The target is the SWIRM domain of the transcriptional adapter ADA2a from Arabidopsis thaliana. Its binding site combines helices and loops, with exposed hydrophobic side chains bordered by charged ones.

Target sequence: PRIYSGLDTWDVDGLLGADLLSETEKKMCNETRILPVHYLKMLDILTREIKKGQIKKKSDAYSFFKVEPSKVDRVYDMLVHKGIGDST

Starting antibody Fv: VH: EVQLVQSGAEVKKPGASVKVSCKASGYTSTVQVIHWVRQAPGQGLEWIGGINLGTGNTKYRRKFQGRVTMTADTSTSTVYMELSSLRSEDTAVYYCTRLVLLGLHLALAYWGQGTLVTVSS VL: DVQVTQSPSSLSASVGDRVTITCRSSQSNSPSNIKFELSWYLHKPGKAPQLLIYGASNRASGVPDRFSGSGSGTDFTLTISSLQPEDFATYYCLQISSSPYTFGQGTKVEIK

The two are predicted to dock like this:
């Protein structure tokens, strides 16, 4: 499935939720091979846990997700760009 | 508590425009999208279009392209839908509704109370 | 555009009856294994529509368990296991997998 579809032409345009993303967000999802709705869910979780004080820095976020820390880093950076969370 | 509160009923003549407001409160999510849906007398629900407050992007059903404009005022958390060149067929109840991410699915979970727009000579 | 077609357009039923409404889409939208985004709504005159089912089969918060949804691909079903007086309404399916979002034409459930 993902290996089958994502090798040379990963492009989130037309996938569920893609039309909710900025061009910058789409580019990040394309580079990291994150589906738009998974990205949006990760943003909601991060936002919630930062406001609750459970996430104070990027590395605190790793335990909340089952994806590589590098993908979590990219999503966290996007959230900081939106004005939520600490850049470190 | 999530609420969508719409402006009151309007009576318009053919050829005029109407601007309906929808004030949103109580919902916190990175998904901030408002859609508009209408129901004419004796007809089903019809999607008109939507506005994404996070990106500023709008999407309109083709039949409304050129006649509908959706805008937002983030300082008051209010979305507007303006429909121009009104015809009698535009007589309907107009609803604003909020797109919500539920798990990994999207749905129209919260609805305004509706605004009756009557277009008559 | 994805068309969705409901069946039947109307039905008459008694309290306690099992009611089944179907929704068929003109195409599947799941080339990436993402489940088709079909939702079901209840609508009564003078009231706003109410979300019942999202993602084809998930009950929305506060929706009684007599309501259930099923299906995948192109064929979807809303079932009310034992119809109650408050369930007489018009029901709509909606696909939001691709723009434009399209509602079924509605199914009016009336008292027999």
């Amino acid at each position: 499935p993902r290996i089958y579809s994502g090798l040379d032409t990963w492009d989130v345009d037309g996938l569920l939720g893609a039309d909710l993303l900025s061009e910058t967000e789409k580019k990040m999802c394309n580079e990291t091979r994150i589906l738009p709705v998974h990205y949006l869910k990760m943003l909601d979780i991060l936002t919630r846990e930062i406001k609750k004080g459970q996430i104070k820095k990027k590395s605190d976020a790793y335990s909340f997700f089952k994806v590589e820390p590098s993908k979590v880093d990219r999503v966290y950076d996007m959230l900081v760009h939106k004005g939520i969370g600490d850049s470190t | 508590e999530v609420q969508l509160v719409q402006s009151g009923a309007e009576v318009k003549k053919p050829g005029a425009s109407v601007k309906v407001s929808c004030k949103a409160s109580g919902y916190t999510s990175t998904v901030q999208v408002i859609h508009w849906v209408r129901q004419a007398p004796g007809q089903g629900l019809e999607w008109i279009g939507g506005i994404n407050l996070g990106t500023g992007n709008t999407k309109y059903r083709r039949k409304f392209q050129g006649r509908v404009t959706m805008t937002a005022d983030t300082s008051t958390s209010t979305v507007y839908m303006e429909l121009s060149s009104l015809r009698s067929e535009d007589t309907a109840v107009y609803y604003c509704t909020r797109l919500v991410l539920l798990g990994l699915h999207l749905a129209l979970a919260y609805w305004g109370q509706g605004t009756l727009v009557t277009v008559s000579s | 555009d994805v068309q969705v077609t409901q069946s039947p357009s109307s039905l008459s039923a008694s309290v306690g009856d099992r009611v089944t409404i179907t929704c068929r889409s003109s195409q599947s939208n799941s080339p990436s294994n993402i489940k088709f985004e079909l939702s079901w709504y209840l609508h009564k005159p003078g009231k706003a529509p109410q979300l019942l089912i999202y993602g084809a089969s998930n009950r929305a918060s506060g929706v009684p368990d007599r309501f259930s949804g099923s299906g995948s691909g192109t064929d979807f079903t809303l079932t009310i296991s034992s119809l109650q007086p408050e369930d007489f309404a018009t029901y709509y399916c909606l696909q939001i997998s691709s723009s434009p979002y399209t509602f079924g034409q509605g199914t009016k459930v009336e008292i027999k």

The site includes a leucine-rich stretch from target Gly14 to Glu25, a helical face from Val37 to Thr47, and Lys82. Antibody residues are marked HC (heavy chain) or LC (light chain), and numbering runs sequentially along each chain. Every structure and outcome here is a computed prediction, untested at the bench.

Each mutant is built on and compared with the working design, the best sequence so far.

## Mutant 1: HC 101 and LC 34

HC p.Leu101Arg with LC p.Ile34Met scores far below the starting design. HC Leu101, in CDR-H3, rests against target Leu40 and Lys41, while LC Ile34, in CDR-L1, meets target Leu35. The mutant cannot be placed reliably on the target. Arginine beside target Lys41 could be repelled, though the two replacements cannot be judged separately.

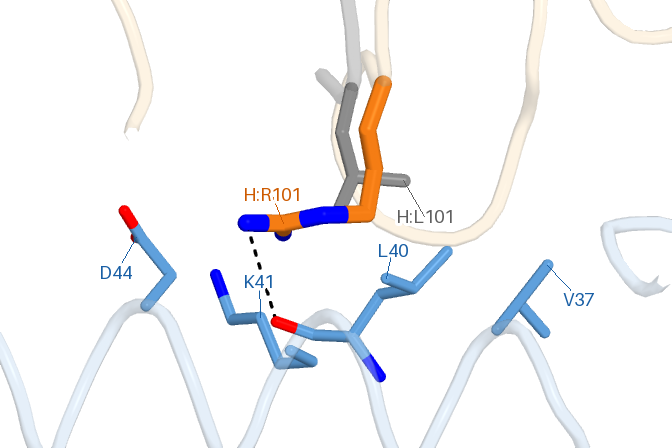
HC p.Leu101Arg, with the old side chain gray, the new one orange, and target Val37, Leu40, Lys41 and Asp44 blue. Throughout, dashed lines are the polar contacts of just the one model drawn; a bond that most other predictions lack is treated as absent in the text.

## Mutant 2: HC 30 and LC 98

Pairing HC p.Thr30Val with LC p.Ser98Val scores above the starting design, and both are carried forward. In CDR-H1, valine gives up threonine's side-chain hydrogen bond to target Asp44 but keeps the backbone bond and the contact with target Leu43, a neighbour that may suit a nonpolar group. LC 98, in CDR-L3, makes no lasting contact either way. Either replacement could be responsible.

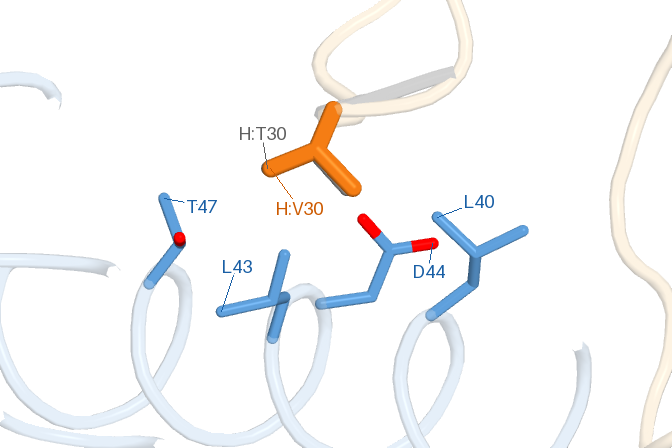
HC p.Thr30Val beside target Leu40, Leu43, Asp44 and Thr47.

## Mutant 3: HC 57 and 104

HC p.Asn57Arg plus HC p.Leu104Phe scores about level with the working design, which stays. HC Arg57, in CDR-H2, only grazes target Leu21. In CDR-H3, phenylalanine covers target Val37, His38 and Lys41 just as leucine does, so the ring appears to add little.

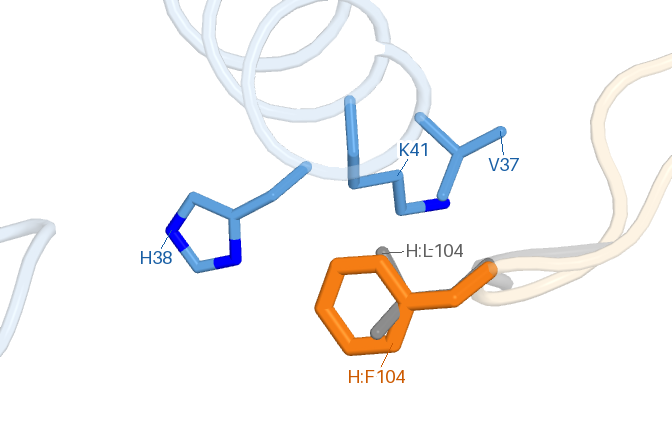
HC p.Leu104Phe with target Val37, His38 and Lys41.

## Mutant 4: HC 29 and 52, LC 34

With HC p.Ser29Tyr, HC p.Asn52Tyr and LC p.Ile34Tyr, the mutant scores below the working design. HC Tyr52 gains hydrogen bonds to target Glu25, Lys82 and the Leu20 backbone. However, the antibody shifts, HC 29 and 30 lose their hydrogen bonds to target Asp44, and LC 34 leaves target Leu15. Accommodating the rings may cost more than the new bonds return.

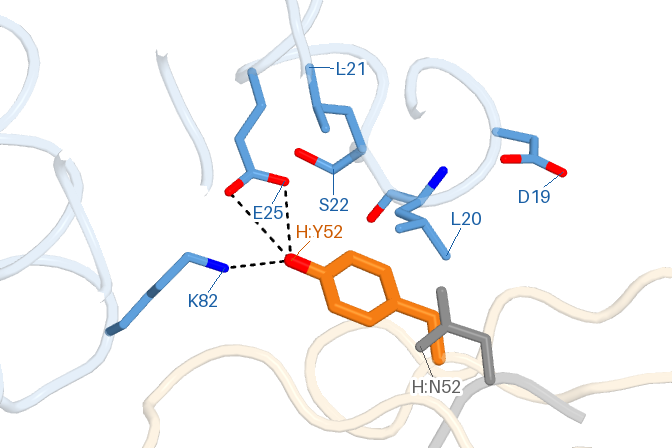
HC p.Asn52Tyr near target Leu20, Leu21, Glu25 and Lys82.

## Mutant 5: HC 29, 101 and 106

The combination of HC p.Ser29Asp, HC p.Leu101Gln and HC p.Leu106Ile scores far below the working design. No trustworthy binding arrangement emerges, so the old contacts are the only clues. Aspartate would face a like charge where HC Ser29 hydrogen-bonds to target Asp44, and glutamine would bring a polar amide to target Val37 and Leu40. Isoleucine might also alter the fit against target Leu16.

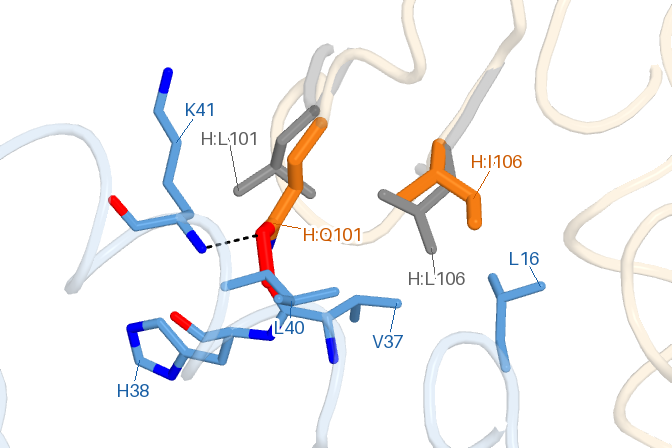
HC p.Leu101Gln and HC p.Leu106Ile, with the old binder overlaid on the new pose, near target Leu16, Val37, Leu40 and Lys41.

## Mutant 6: HC 55 and 104, LC 37

HC p.Thr55Tyr, HC p.Leu104Phe and LC p.Glu37Ser together score above the working design and are all kept. Where HC Thr55 has no stable contact, tyrosine reaches from CDR-H2 to lie against target Ser22 and hydrogen-bond to target Glu25 and Lys82. That reach is a plausible reason, though it is not isolated. HC 104 keeps its partners, and LC 37 still touches target Leu16, now without a charge.

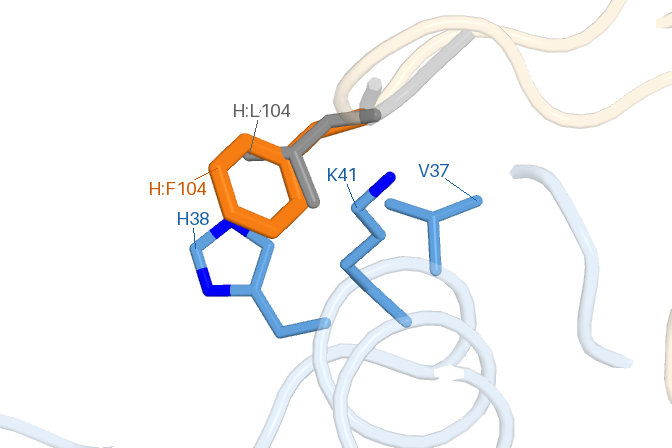
HC p.Leu104Phe against target Val37, His38 and Lys41.

## Mutant 7: HC 55 and 104

A mutant carrying HC p.Tyr55Ile and HC p.Phe104Leu scores above the working design and takes its place. HC Ile55 trades the hydrogen bonds to target Glu25 and Lys82 for contact with target Leu21, while staying against Ser22. HC Leu104 has the same partners as phenylalanine. Hydrophobic packing may make up for the lost bonds, which have to compete with water.

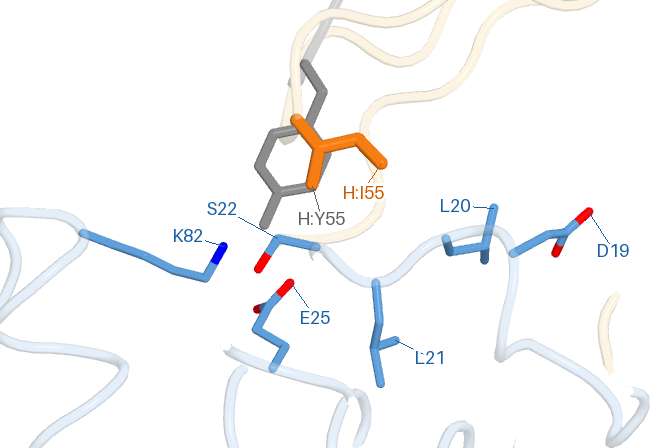
HC p.Tyr55Ile near target Leu21, Ser22, Glu25 and Lys82.

## Mutant 8: HC 31 and LC 35

HC p.Val31Ile with LC p.Lys35Asn scores about the same as the working design, and neither is kept. HC 31 sits against target Leu40 with or without the extra carbon. LC 35 only brushes target Leu15 and Leu16 in both forms, consistent with the lack of change.

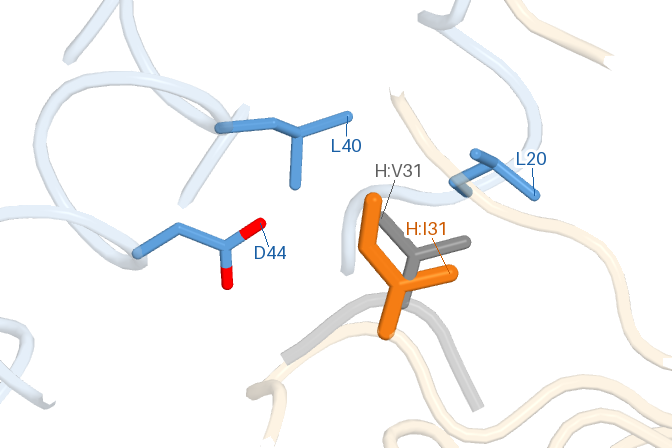
HC p.Val31Ile with target Leu20, Leu40 and Asp44.

## Mutant 9: HC 30 and 59

After HC p.Val30Arg and HC p.Lys59Asn, the antibody scores far below the working design. HC Arg30 forms a salt bridge with target Asp44, but loses the backbone bond and the target Leu43 contact, and approaches the like charge of target Arg48. The antibody moves, and HC Ser29 loses its hydrogen bond too. At HC 59, a salt bridge to target Asp19 becomes a hydrogen bond. The new ion pair seems poor compensation.

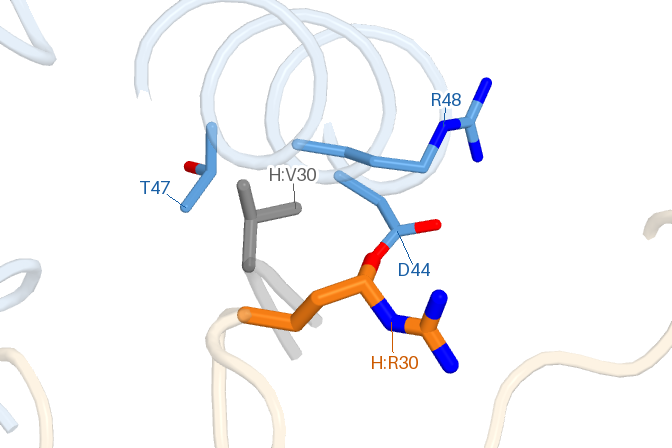
HC p.Val30Arg, with the old binder overlaid on the new pose, beside target Asp44, Thr47 and Arg48.

## Mutant 10: HC 104 and LC 97

Combining HC p.Leu104Phe and LC p.Ser97Thr roughly ties with the working design, which is retained. Phenylalanine again meets target Val37, His38 and Lys41. LC Thr97 settles more fully against target Leu16 and CDR-L1 picks up contacts, with no evident benefit.

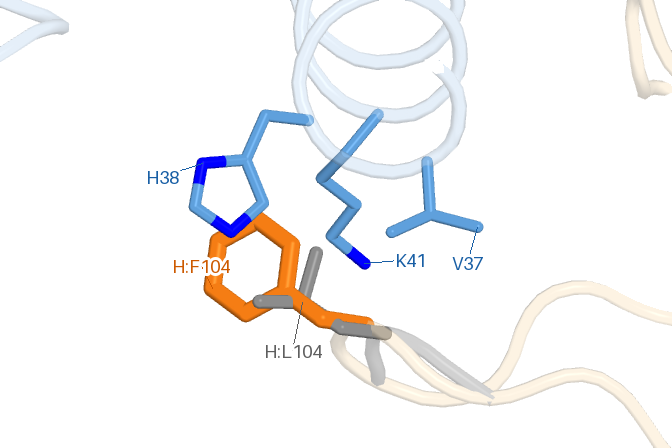
HC p.Leu104Phe beside target Val37, His38 and Lys41.

## Mutant 11: HC 101 and LC 101

HC p.Leu101Glu and LC p.Tyr101His score far below the working design. The model finds no dependable placement for this mutant. Glutamate might seem a partner for target Lys41, but the leucine it replaces also covers target Val37 and Leu40, where burying a charge is probably costly. The hydrogen bond from LC Tyr101 to target Asp19 is also at stake.

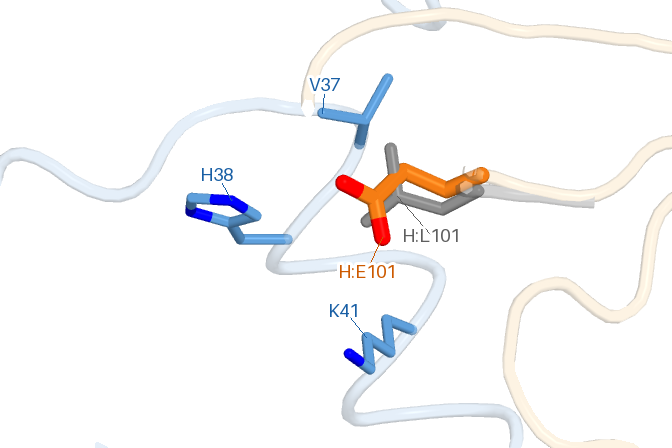
HC p.Leu101Glu, with the old binder overlaid on the new pose, near target Val37, His38 and Lys41.

## Mutant 12: HC 30, 55 and 101

The set of HC p.Val30Thr, HC p.Ile55Ser and HC p.Leu101Ile scores below the working design. Threonine adds a hydrogen bond to target Asp44 and exchanges target Leu43 for Thr47. Serine loses touch with target Leu21 and Ser22, and isoleucine misses target Val37. The HC Lys59 salt bridge also disappears. Thinner hydrophobic coverage is a likely contributor.

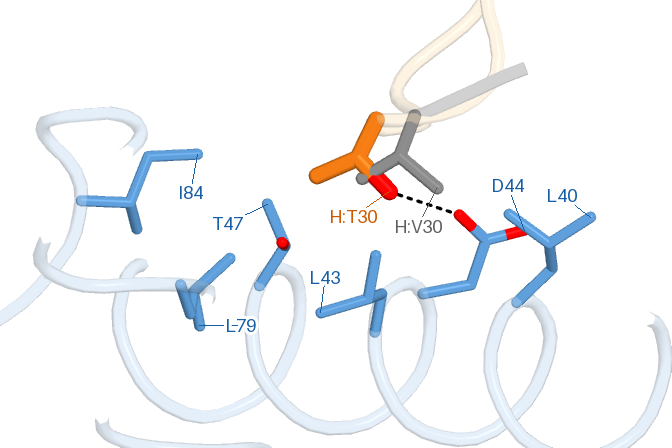
HC p.Val30Thr among target Leu40, Leu43, Asp44 and Thr47.

## Mutant 13: HC 30 and 103

HC p.Val30Arg alongside HC p.Gly103Trp scores far below the working design. The complex is too uncertain to read new contacts from. Arginine again replaces the compact side chain next to target Leu43. HC Gly103 only skims target Lys41, but tryptophan there could crowd the interface or reshape CDR-H3.

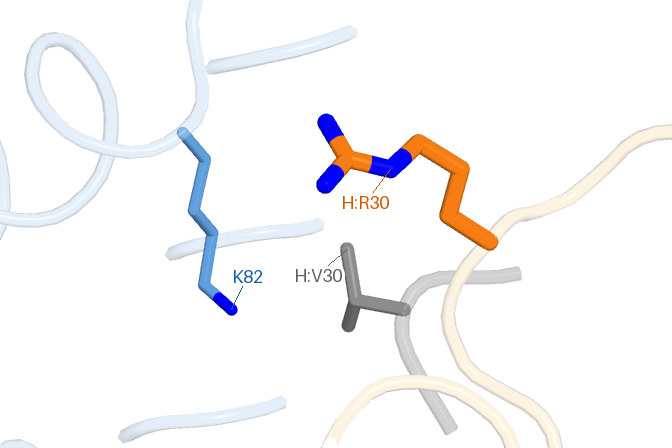
HC p.Val30Arg, with the old binder overlaid on the new pose and target Lys82 drawn.

## Mutant 14: HC 30 and 104

With HC p.Val30Tyr and HC p.Leu104Trp, the mutant scores below the working design. Both rings keep the old partners and add more: tyrosine hydrogen-bonds to target Glu25 and Lys82, and tryptophan reaches target Arg2. These contacts do not explain the drop, although the loss of the salt bridge between HC Lys59 and target Asp19 may contribute.

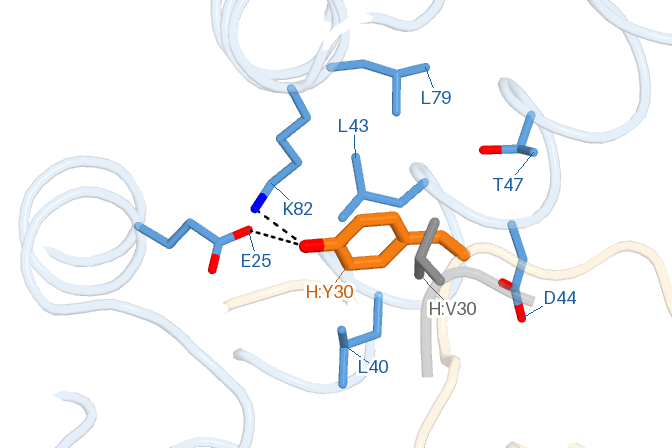
HC p.Val30Tyr among target Glu25, Leu40, Leu43, Asp44 and Lys82.

## Mutant 15: HC 55 and 57, LC 100

HC p.Ile55Tyr, HC p.Asn57Arg and LC p.Pro100Gln score above the working design, and all are carried forward. HC Tyr55 now combines packing against target Leu21 and Ser22 with hydrogen bonds to target Glu25 and Lys82. HC Arg57 bonds to the target backbone at Asp19 and Leu21, which asparagine does not. LC 100 has no lasting contact, but nearby LC Val98 gains target Gly14 and Asp19, so the benefit could come from either loop.

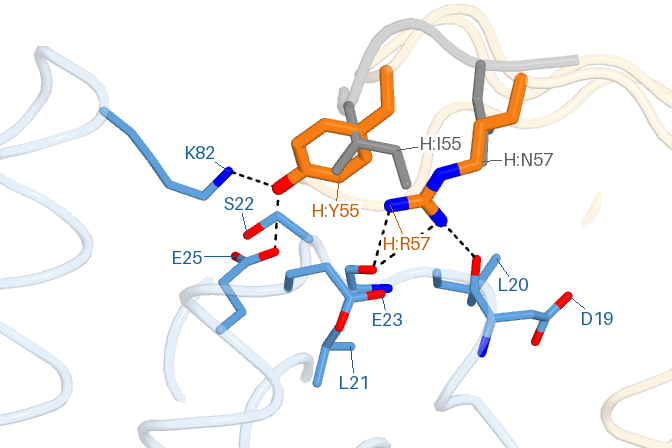
HC p.Ile55Tyr and HC p.Asn57Arg near target Asp19, Leu21, Ser22, Glu25 and Lys82.

## Mutant 16: HC 30, 31 and 57

Together, HC p.Val30Thr, HC p.Val31Ile and HC p.Arg57Asn score on a par with the working design, which stays. HC Thr30 keeps target Leu43 and adds a hydrogen bond to target Asp44, while HC Ile31 retains valine's partners. HC Asn57 loses the backbone bonds. Either gains and losses cancel, or none of these replacements matters much here.

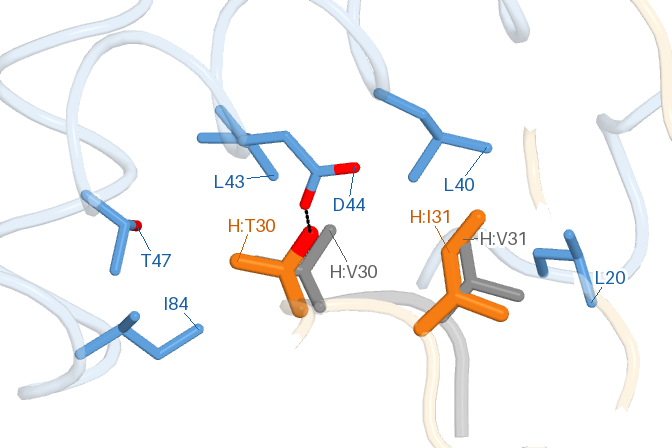
HC p.Val30Thr and HC p.Val31Ile beside target Leu20, Leu40, Leu43, Asp44 and Ile84.

## Mutant 17: HC 59 and LC 37

HC p.Lys59Asn with LC p.Ser37Leu scores below the working design. Asparagine forfeits the salt bridge to target Asp19. LC Leu37 makes fuller contact with target Leu16 than serine does, but HC Leu106 loses that same residue. The mutant appears to give up an ion pair for little net packing.

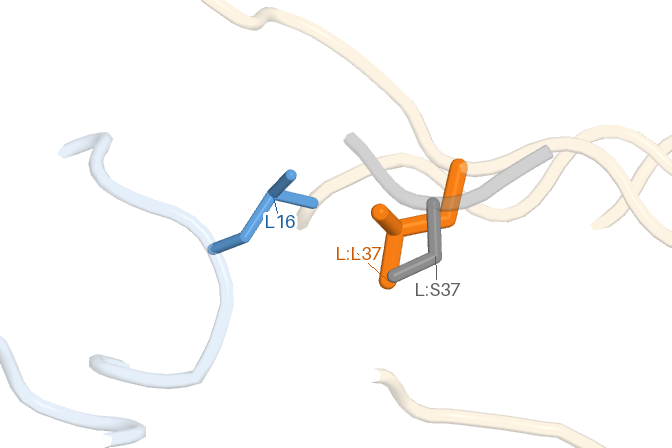
LC p.Ser37Leu next to target Leu16.

## The overall best design

Mutant 15 is the best of the series and scores far above the start. It carries HC p.Thr30Val, p.Thr55Tyr and p.Asn57Arg, with LC p.Glu37Ser, p.Ser98Val and p.Pro100Gln.

Final sequence: VH: EVQLVQSGAEVKKPGASVKVSCKASGYTSVVQVIHWVRQAPGQGLEWIGGINLGYGRTKYRRKFQGRVTMTADTSTSTVYMELSSLRSEDTAVYYCTRLVLLGLHLALAYWGQGTLVTVSS VL: DVQVTQSPSSLSASVGDRVTITCRSSQSNSPSNIKFSLSWYLHKPGKAPQLLIYGASNRASGVPDRFSGSGSGTDFTLTISSLQPEDFATYYCLQISVSQYTFGQGTKVEIK

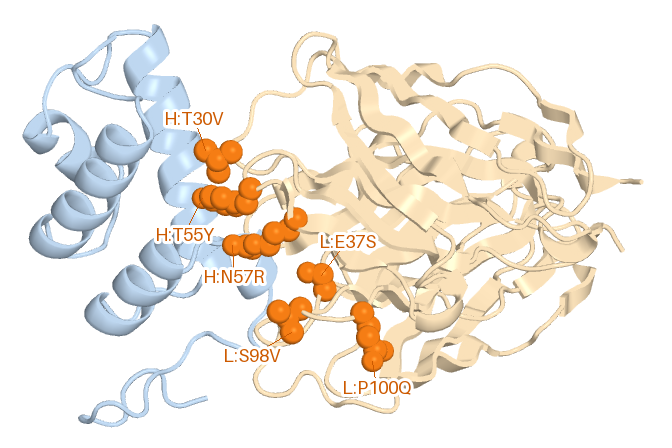
The whole final complex, with the target pale blue, the binder pale orange and side chains that differ from the start as orange spheres.

## What this target wants

The predictions favor aliphatic side chains over the target's hydrophobic patches: HC Leu101 and Leu104 on the helix around target Val37 to Lys41, and HC Leu99 and Leu106 on the patch formed by target Leu16 and Leu20. HC 104 also tolerates phenylalanine. In CDR-H1 they favor compact residues, with HC Ser29 and the HC 30 backbone hydrogen-bonded to target Asp44. Valine suits HC 30, threonine can serve in some settings, and HC 31 accepts valine or isoleucine.

In CDR-H2, the favored designs pair HC Lys59 with target Asp19 and have tyrosine or isoleucine at HC 55 to reach target Leu21 and Ser22. HC Arg57 adds backbone hydrogen bonds but looks optional. LC Ile34 and Val98 complete the coverage of the leucine-rich stretch.

The predictions argue against polar or charged residues at HC 101, arginine at HC 30, bulky rings at HC 29 or 30, and losing the salt bridge to target Asp19, though each was tried only alongside other replacements. Extra contacts tend not to pay when they displace these interactions.